Biochemist: An exposed phenylalanine near the end of a helix marks this site on serine acetyltransferase from Rhodobacterales. The binder is a nanobody, numbered sequentially rather than by an antibody scheme.

The target is: MPETKPRMSTIDPVWQRVCDEAVAAIQAEPLLGGLIHSSLLHHPSMERALAYRFSLKLASGEMSEQILREIADEAFSRDPDLGQMARADIMAVFERDPACHRFLQPILFFKGYQAVQAYRIGHWLWTQGRIDLAYFVQMRVSEVFGVDIHPAAKVGRGLMIDHAHSIVIGETAVVGDNVSMLHSVTLGGTGKEDGDRHPKIGNGVLIGAGAKVLGNIHVGHCSRIAAGSVVLHDVPPCSTVAGVPARVVGEAGCAQPSVTMDQLIADQA

The starting nanobody is: QLQLVESGGGLVQAGGSMRLSCAASRNTDKFTVGWHRQAPGKQRELVAKILATIPEYADSVKGRFTISRDNTKNTVYLQMNSLKVEDTAVYYCAAFNGRTMRLYWGQGTQVTVSS

Here is the predicted structure of the unmutated complex.
């Protein structure tokens, strides 16, 4: 016999959890009921809720919420990987941020998560040849969230930007999967050069607050960059670097990535 | 600092069911907790993992195995249905802390599926 259609309980466990949390949150704080309902429960899917958040946060006198919503809805519809990455990003924040206790928190309250989703829409626009619209999104994300990621930058899934202030990620930067960074991180160039001039960050790298990673250098997977460091040279995998200029000062917490359970680290080995 | 104790393994006939338990010494809600298995002469492989309430499965066990979590008991379960001889292995519980990048393993429990 042909299989019957799947039940709703098998479709989207991430979105289901967000909705369950939203119901509880409205009961706990009625003054936020309108915000939580309009941002989450009104929408049939996580993608539609994220498109609403994108449009609401980036709207201005220069571009209406309605136009921005149409852009985001198109992006999510035409590139299903955007929704998959949004789910990976929310799980990354939940796992790594001790202040994150619920999946709804990144969507409603964590501007680093919101900035990353907006960048991903801007990157999609860039890949579609919608260059000036991508630049417009970049500028609005910088103005609203304090996060300046060039739309051409390539950023993997599972990115956490904690306390998202003063983030700069340059045009030719490549950021792997499951990277974490704190506030005031720069992935930039050392001077004016054409071409490939920005850092390549391996999977699972942790970049401490205020770190500056400069030039077309490679930071090996699972490495840690200590807060305030200035990194001017390649970093070996599974290393901790610190200082101005940064030097290797030890091993990172996953000195043997081949034995870790984290599939993203194993995928890079 | 984090201790994991597996239980529930043993001998079962093909087509049967078995439930494994992984009891943690403290709350693991923020951890990715998973089950790995190692058959004789093979490498250890991921079977299933769970973060919060969000599960993920290896292709070889989808539809047959279910991972779940009870945070009130600090325990993660692996319900194994429609067992095959190929599922015979030592099953290990692992917990991964994504903030500190630390990985913790249990001692393992033998599952033997007889034809």
């Amino acid at each position: 016999m042909p299989e019957t259609k799947p039940r709703m309980s098998t479709i989207d466990p991430v979105w289901q959890r967000v909705c369950d949390e939203a119901v509880a949150a409205i009961q706990a704080e009625p003054l936020l009921g309108g915000l939580i309902h309009s941002s989450l429960l009104h929408h049939p899917s996580m993608e539609r809720a994220l498109a609403y958040r994108f449009s609401l946060k980036l709207a201005s006198g220069e571009m209406s919420e309605q136009i921005l919503r149409e852009i985001a809805d198109e992006a999510f519809s035409r590139d299903p990987d955007l929704g998959q990455m949004a789910r990976a990003d929310i799980m990354a924040v939940f796992e790594r941020d001790p202040a994150c206790h619920r999946f709804l928190q990144p969507i409603l309250f964590f501007k680093g998560y919101q900035a990353v989703q907006a960048y991903r829409i801007g990157h999609w626009l860039w890949t579609q040849g919608r260059i000036d619209l991508a630049y417009f999104v970049q500028m609005r994300v910088s103005e609203v969230f304090g996060v300046d990621i060039h739309p051409a930058a390539k950023v993997g899934r599972g990115l956490m930007i904690d306390h998202a202030h003063s983030i700069v990620i340059g045009e030719t930067a490549v950021v792997g999967d499951n990277v974490s960074m704190l506030h005031s991180v720069t992935l930039g160039g050392t001077g004016k050069e054409d071409g490939d001039r920005h850092p390549k960050i391996g999977n699972g790298v942790l970049i401490g607050a205020g770190a500056k990673v400069l030039g077309n250098i490679h930071v090996g997977h699972c490495s840690r960059i200590a807060a305030g460091s200035v990194v001017l040279h390649d970093v070996p995998p599974c290393s901790t670097v610190a200082g101005v200029p940064a030097r290797v000062v030890g091993e990172a917490g996953c000195a043997q990535p081949s034995v870790t359970m984290d599939q993203l680290i194993a995928d890079q080995a | 600092q984090l201790q994991l104790v597996e239980s529930g393994g043993g001998l079962v006939q093909a087509g049967g069911s078995m439930r494994l338990s992984c009891a943690a010494s403290r709350n693991t809600d923020k951890f990715t907790v998973g089950w790995h298995r190692q058959a004789p002469g093979k490498q250890r492989e991921l079977v299933a993992k769970i973060l919060a309430t969000i599960p993920e499965y290896a292709d070889s066990v989808k539809g047959r195995f279910t991972i779940s979590r009870d945070n009130t008991k600090n325990t993660v379960y692996l319900q194994m249905n429609s067992l095959k001889v190929e599922d015979t292995a030592v099953y290990y519980c692992a917990a991964f802390n994504g903030r500190t990048m630390r990985l913790y393993w249990g001692q393992g429990t033998q599952v033997t599926v007889s034809s």

How do they meet?

Structural biologist: Every structure here is predicted, and every outcome is computed from it rather than measured. That phenylalanine is target F94. Binder K30, in CDR1, lies against it and hydrogen bonds to the backbone of target F94, D97 and C100. In CDR2, binder L51, A52 and I54 cover a hydrophobic patch including target P13, V14, M91, F94 and F103.

Biochemist: What happens with D29E in CDR1 and L103Y in CDR3 together?

Structural biologist: Predicted affinity rises, and this mutant becomes the current lead. D29 only grazes target F94, whereas the longer E29 rests against it and reaches target R17 for a salt bridge. Binder position 103 trades a glancing contact with target M261 for packing against A255. The pose shifts, and binder H36 leaves target M261. Neither mutation can take the credit alone.

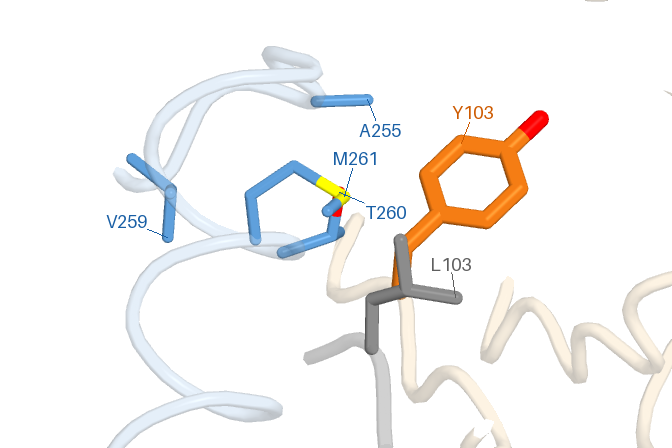
L103Y is shown near target A255 and M261, with the old side chain gray, the new one orange and target residues blue. In every panel, a dashed line is a polar contact in that particular model; the description keeps to bonds found in a majority of the models.

Biochemist: And R102E with Y104F, both in CDR3?

Structural biologist: The rank is about the same, so neither is kept. Neither position holds a steady target contact before or after. A shifted pose adds packing elsewhere, against target M261 and L264, without evident benefit.

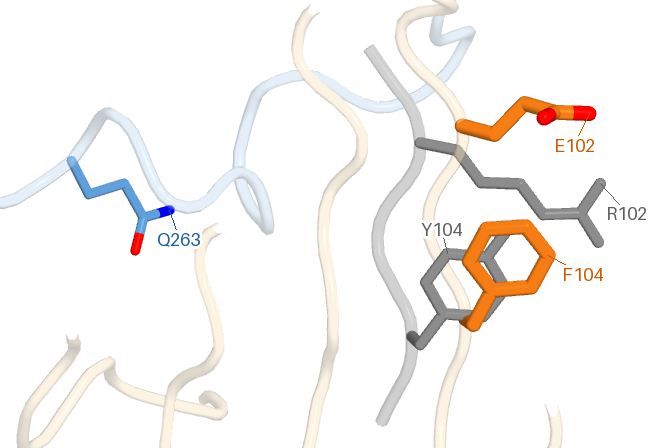
R102E and Y104F are shown with target Q263.

Biochemist: What about M101R in the same loop?

Structural biologist: It is computed to be favorable and joins the current lead. M101 merely brushes target C222 and G253 through A255. R101 hydrogen bonds to the backbone of target G204 and C222 and lies against L206 and C222. Arginine's long reach and hydrogen bond donors probably suit these loop carbonyls. As the pose adjusts, binder F96 meets target E95, while binder Y103 leaves target A255.

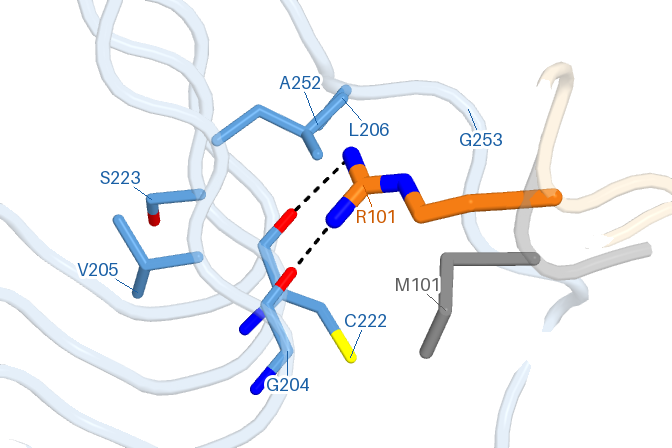
M101R is shown with target G204, L206 and C222.

Biochemist: How does G98S in CDR3 fare?

Structural biologist: It ranks lower, so glycine stays. G98 skims target E95 and R96. Serine presses against E95, but binder F96 loses its own contact there. Even a small side chain may disturb how this loop sits.

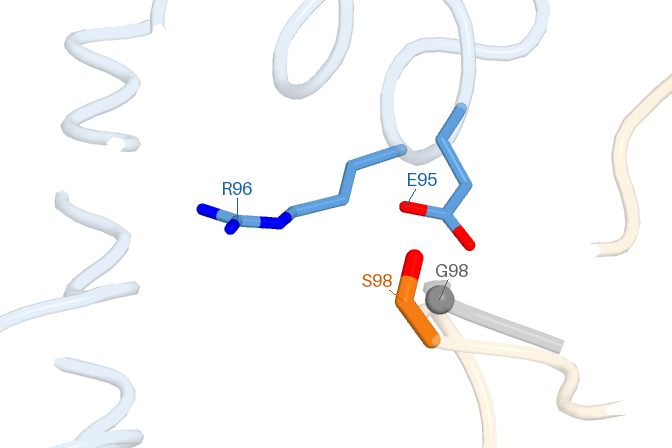
G98S is shown beside target E95 and R96.

Biochemist: What does Y103K do in the binder?

Structural biologist: The predicted effect is neutral, and tyrosine remains. In the current lead, Y103 has only a faint contact with target I265. Lysine settles against target L264 in a shifted pose, apparently exchanging one peripheral contact for another.

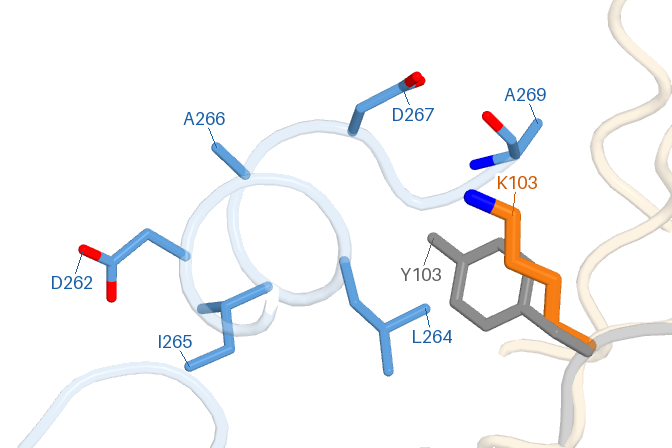
Y103K is shown with target L264 and I265.

Biochemist: And R101F, putting a ring into CDR3?

Structural biologist: Predicted affinity falls, so R101 stays. Phenylalanine leans on target G204, but its side chain cannot donate the hydrogen bonds to G204 and C222. The pose moves, with binder G98 gaining a backbone hydrogen bond to target E95 and binder F96 losing its packing there. Since methionine also ranks below arginine, hydrophobic bulk seems insufficient here.

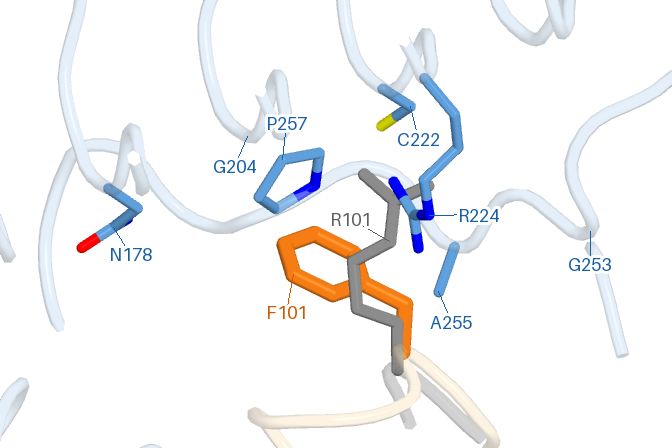
R101F is shown with target G204, C222 and R224.

Biochemist: Over in CDR2, what about T53S?

Structural biologist: Predicted affinity holds level, and the current lead stands. Both side chains just brush target R17, so threonine's methyl group appears to matter little. Binder Y103 regains target A255 without lifting the rank.

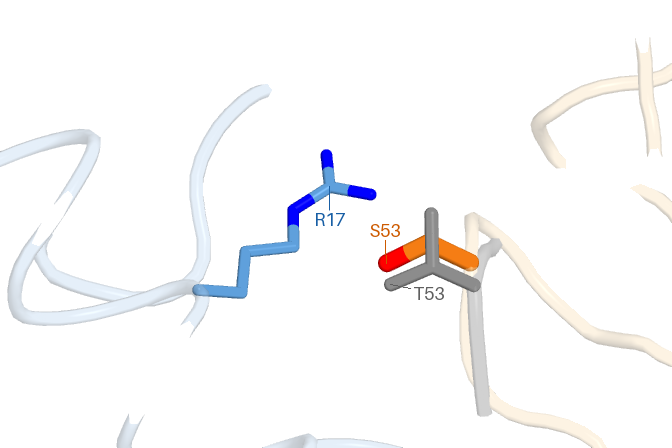
T53S is shown near target R17.

Biochemist: How does binder Y103Q compare?

Structural biologist: It ranks alongside the current lead and is not adopted. The pose shifts, but glutamine only skirts target L264, I265 and A266, much as tyrosine skirts I265.

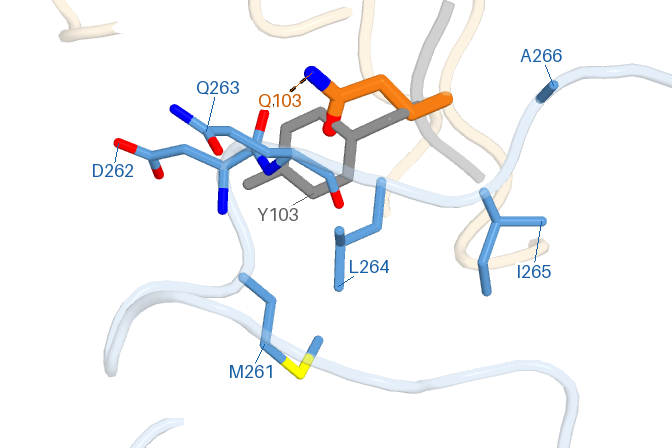
Y103Q is shown with target L264, I265 and A266.

Biochemist: What comes of T32N in CDR1?

Structural biologist: It is computed to be neutral, so T32 stays. Threonine hydrogen bonds to target E95, while asparagine instead sits against target M261, and binder F96 loses E95 too. The new contact may offset the losses, or that hydrogen bond may contribute little.

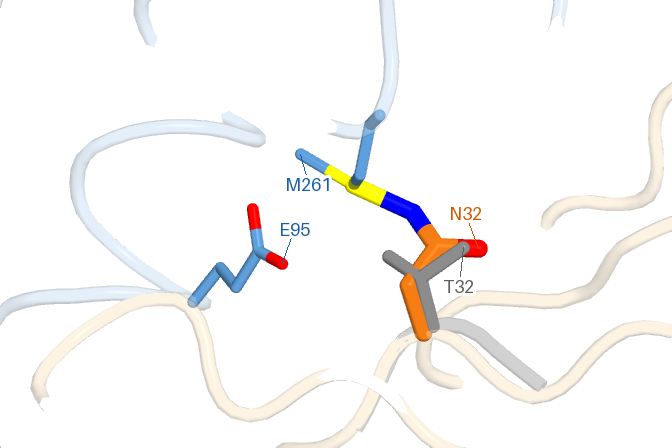
T32N is shown with target E95 and M261.

Biochemist: And I54Y in CDR2?

Structural biologist: The predicted effect is strongly negative, and isoleucine is retained. I54 nestles among target P13, V14, M91 and F103. Tyrosine keeps only M91, while binder L51 loses target F94 and binder F96 loses target E95. The patch seems to fit a compact, branched hydrophobe, and a long ring with a polar tip probably unsettles the neighboring packing.

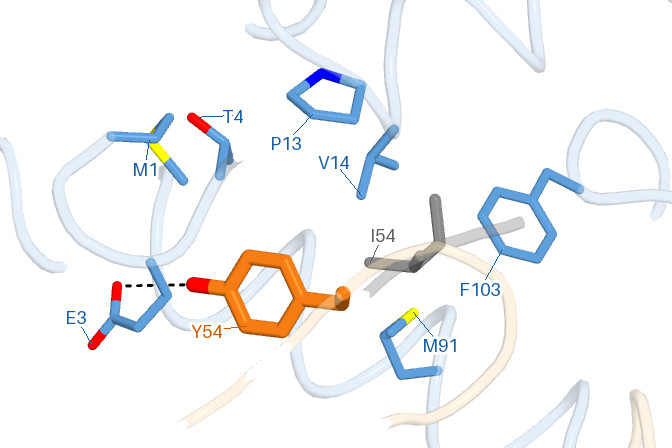
I54Y is shown with target P13, V14, M91 and F103.

Biochemist: What if binder Y103F removes that tyrosine's hydroxyl?

Structural biologist: The rank hardly moves, and Y103 stays. Phenylalanine rests on target A255 rather than grazing I265. With lysine and glutamine also level, this position looks tolerant.

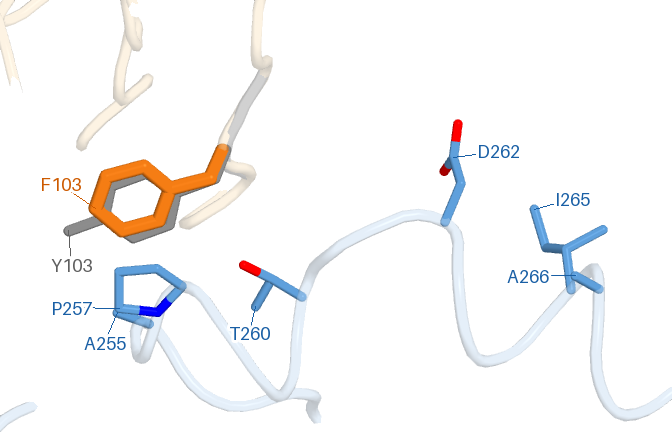
Y103F is shown with target A255 and I265.

Biochemist: Back in CDR1, what about T32R?

Structural biologist: Predicted affinity is essentially unchanged, so threonine remains. Arginine replaces the hydrogen bond to target E95 with a salt bridge and packing, but binder F96 loses its contact with that glutamate. The two binder residues may compete for the same partner.

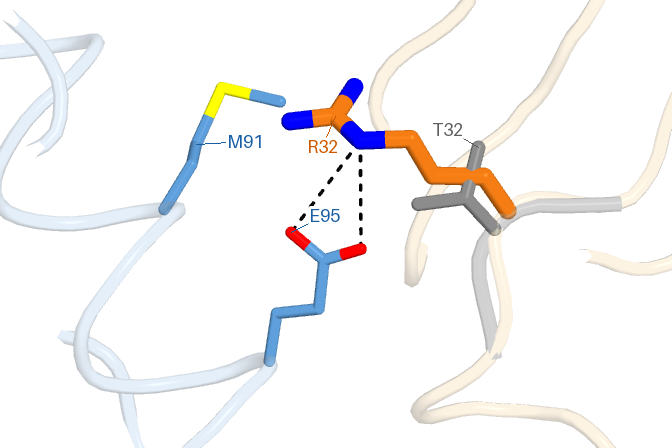
T32R is shown with target M91 and E95.

Biochemist: What does F96N do in CDR3?

Structural biologist: It is computed to be unfavorable and is dropped. The ring lies against target E95, whereas asparagine scarcely reaches E95 or A255. In the shifted pose, binder R101 gains packing against target G204 but loses its hydrogen bond to C222. The ring may therefore help position the rest of CDR3.

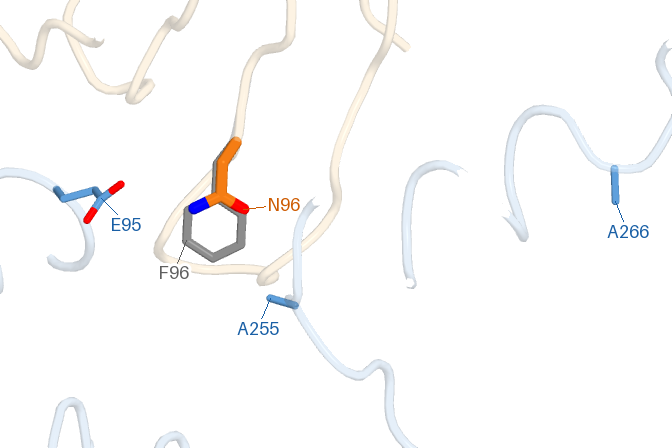
F96N is shown with target E95 and A255.

Biochemist: And K30Y in CDR1 combined with F96N?

Structural biologist: That mutant ranks far lower and is set aside. Its placement on the target is too uncertain to describe new contacts. It removes both the ring against target E95 and the lysine that bonds to the backbone of target F94, D97 and C100. An ammonium group suits carbonyls exposed at a helix end. Since F96N alone costs less, K30Y probably adds to the damage, though it is not assessed by itself.

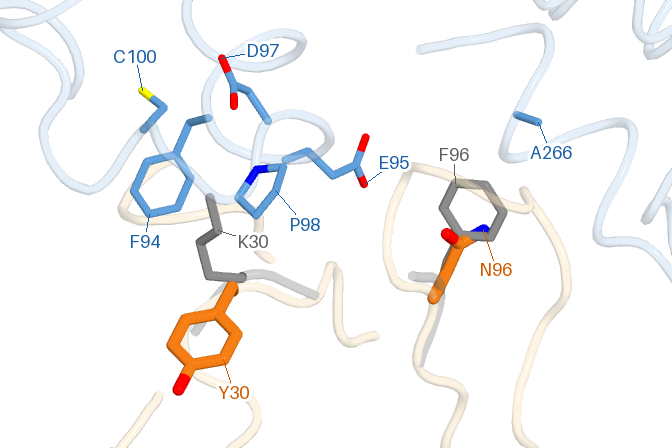
K30Y and F96N are laid onto the current lead's pose, near target F94, E95, D97 and C100.

Biochemist: How does T53D fare in CDR2?

Structural biologist: The predicted effect is positive, making this the current lead. Threonine's slight contact with target R17 becomes a salt bridge from aspartate, with a shift in pose. Serine makes no difference here, so the negative charge is the likely reason.

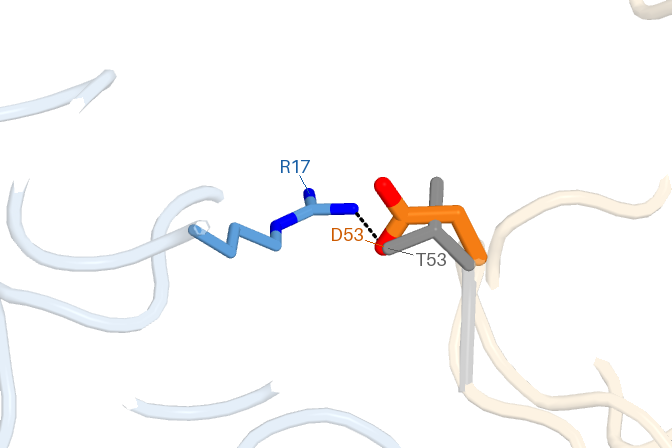
T53D is shown near target R17.

Biochemist: With D53 in place, what does G98S do?

Structural biologist: Predicted affinity falls again, and G98 stays. Serine once more turns a light touch on target E95 into packing, while binder F96 loses that contact. The pose shifts and binder E29 gains contact with target F94, apparently too little to compensate.

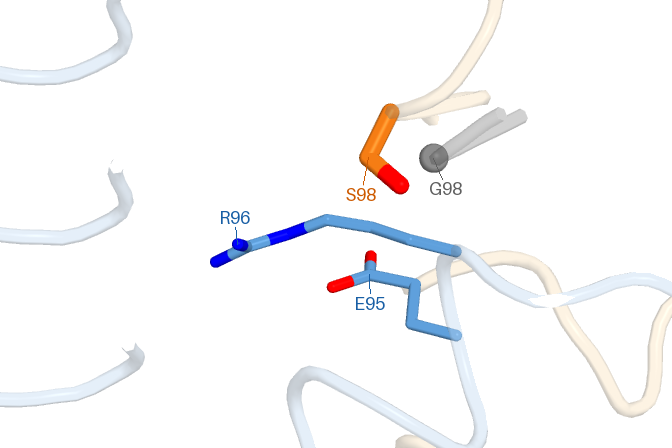
G98S is shown with target E95 and R96.

Biochemist: And its CDR3 neighbor, N97R?

Structural biologist: It ranks lower and is not kept. Neither side chain contacts the target steadily, although the pose shifts and binder E29 comes against target F94. The contacts don't explain this result.

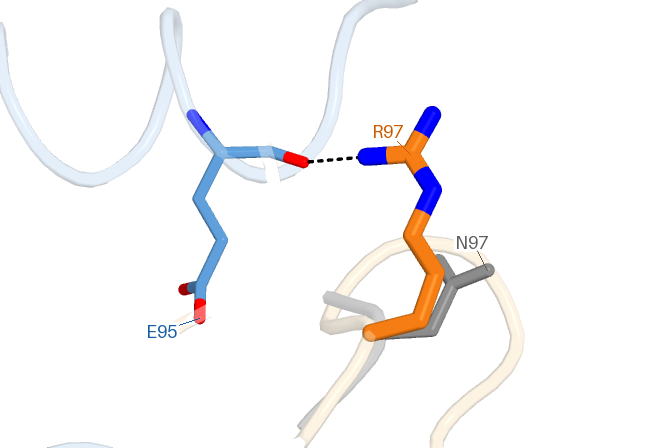
N97R is shown with target E95.

Biochemist: Which design comes out best overall?

Structural biologist: The one carrying D29E, T53D, M101R and L103Y. It ranks far higher than the start, and its interface is predicted with confidence.

Its sequence is: QLQLVESGGGLVQAGGSMRLSCAASRNTEKFTVGWHRQAPGKQRELVAKILADIPEYADSVKGRFTISRDNTKNTVYLQMNSLKVEDTAVYYCAAFNGRTRRYYWGQGTQVTVSS

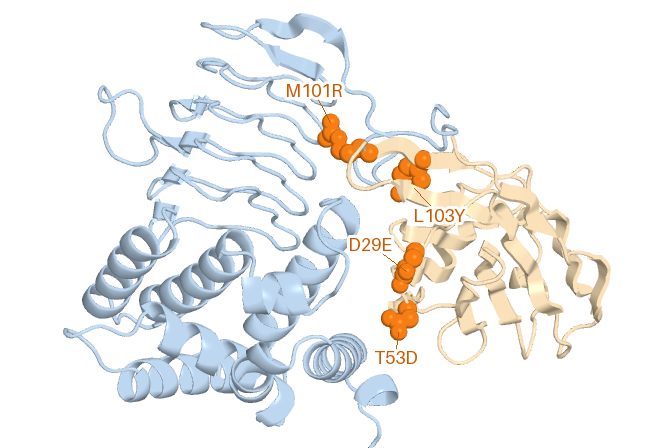
The final complex shows the target in pale blue and the binder in pale orange, with side chains that differ from the start as orange spheres.

Biochemist: So what does this target want from a binder?

Structural biologist: The predictions favor a closely fitted hydrophobic center, with binder L51, A52 and I54 covering the patch around target M91, F94 and F103. Beside it, they favor acidic side chains facing target R17: binder D53 and, less certainly, E29. They also favor long, positively charged donors facing the target's backbone, with binder K30 at the helix end and R101 at target G204 and C222, even though R101 ends up near the like charge of target R224.

Around target E95, the preferred arrangement keeps a ring at binder 96 and glycine at 98. Binder positions 32 and 103 accept several chemistries, and new contacts there need not raise predicted affinity. The predictions argue against tyrosine at binder 54, phenylalanine at 101, asparagine at 96, serine at 98, arginine at 97 and, probably, giving up the lysine at 30.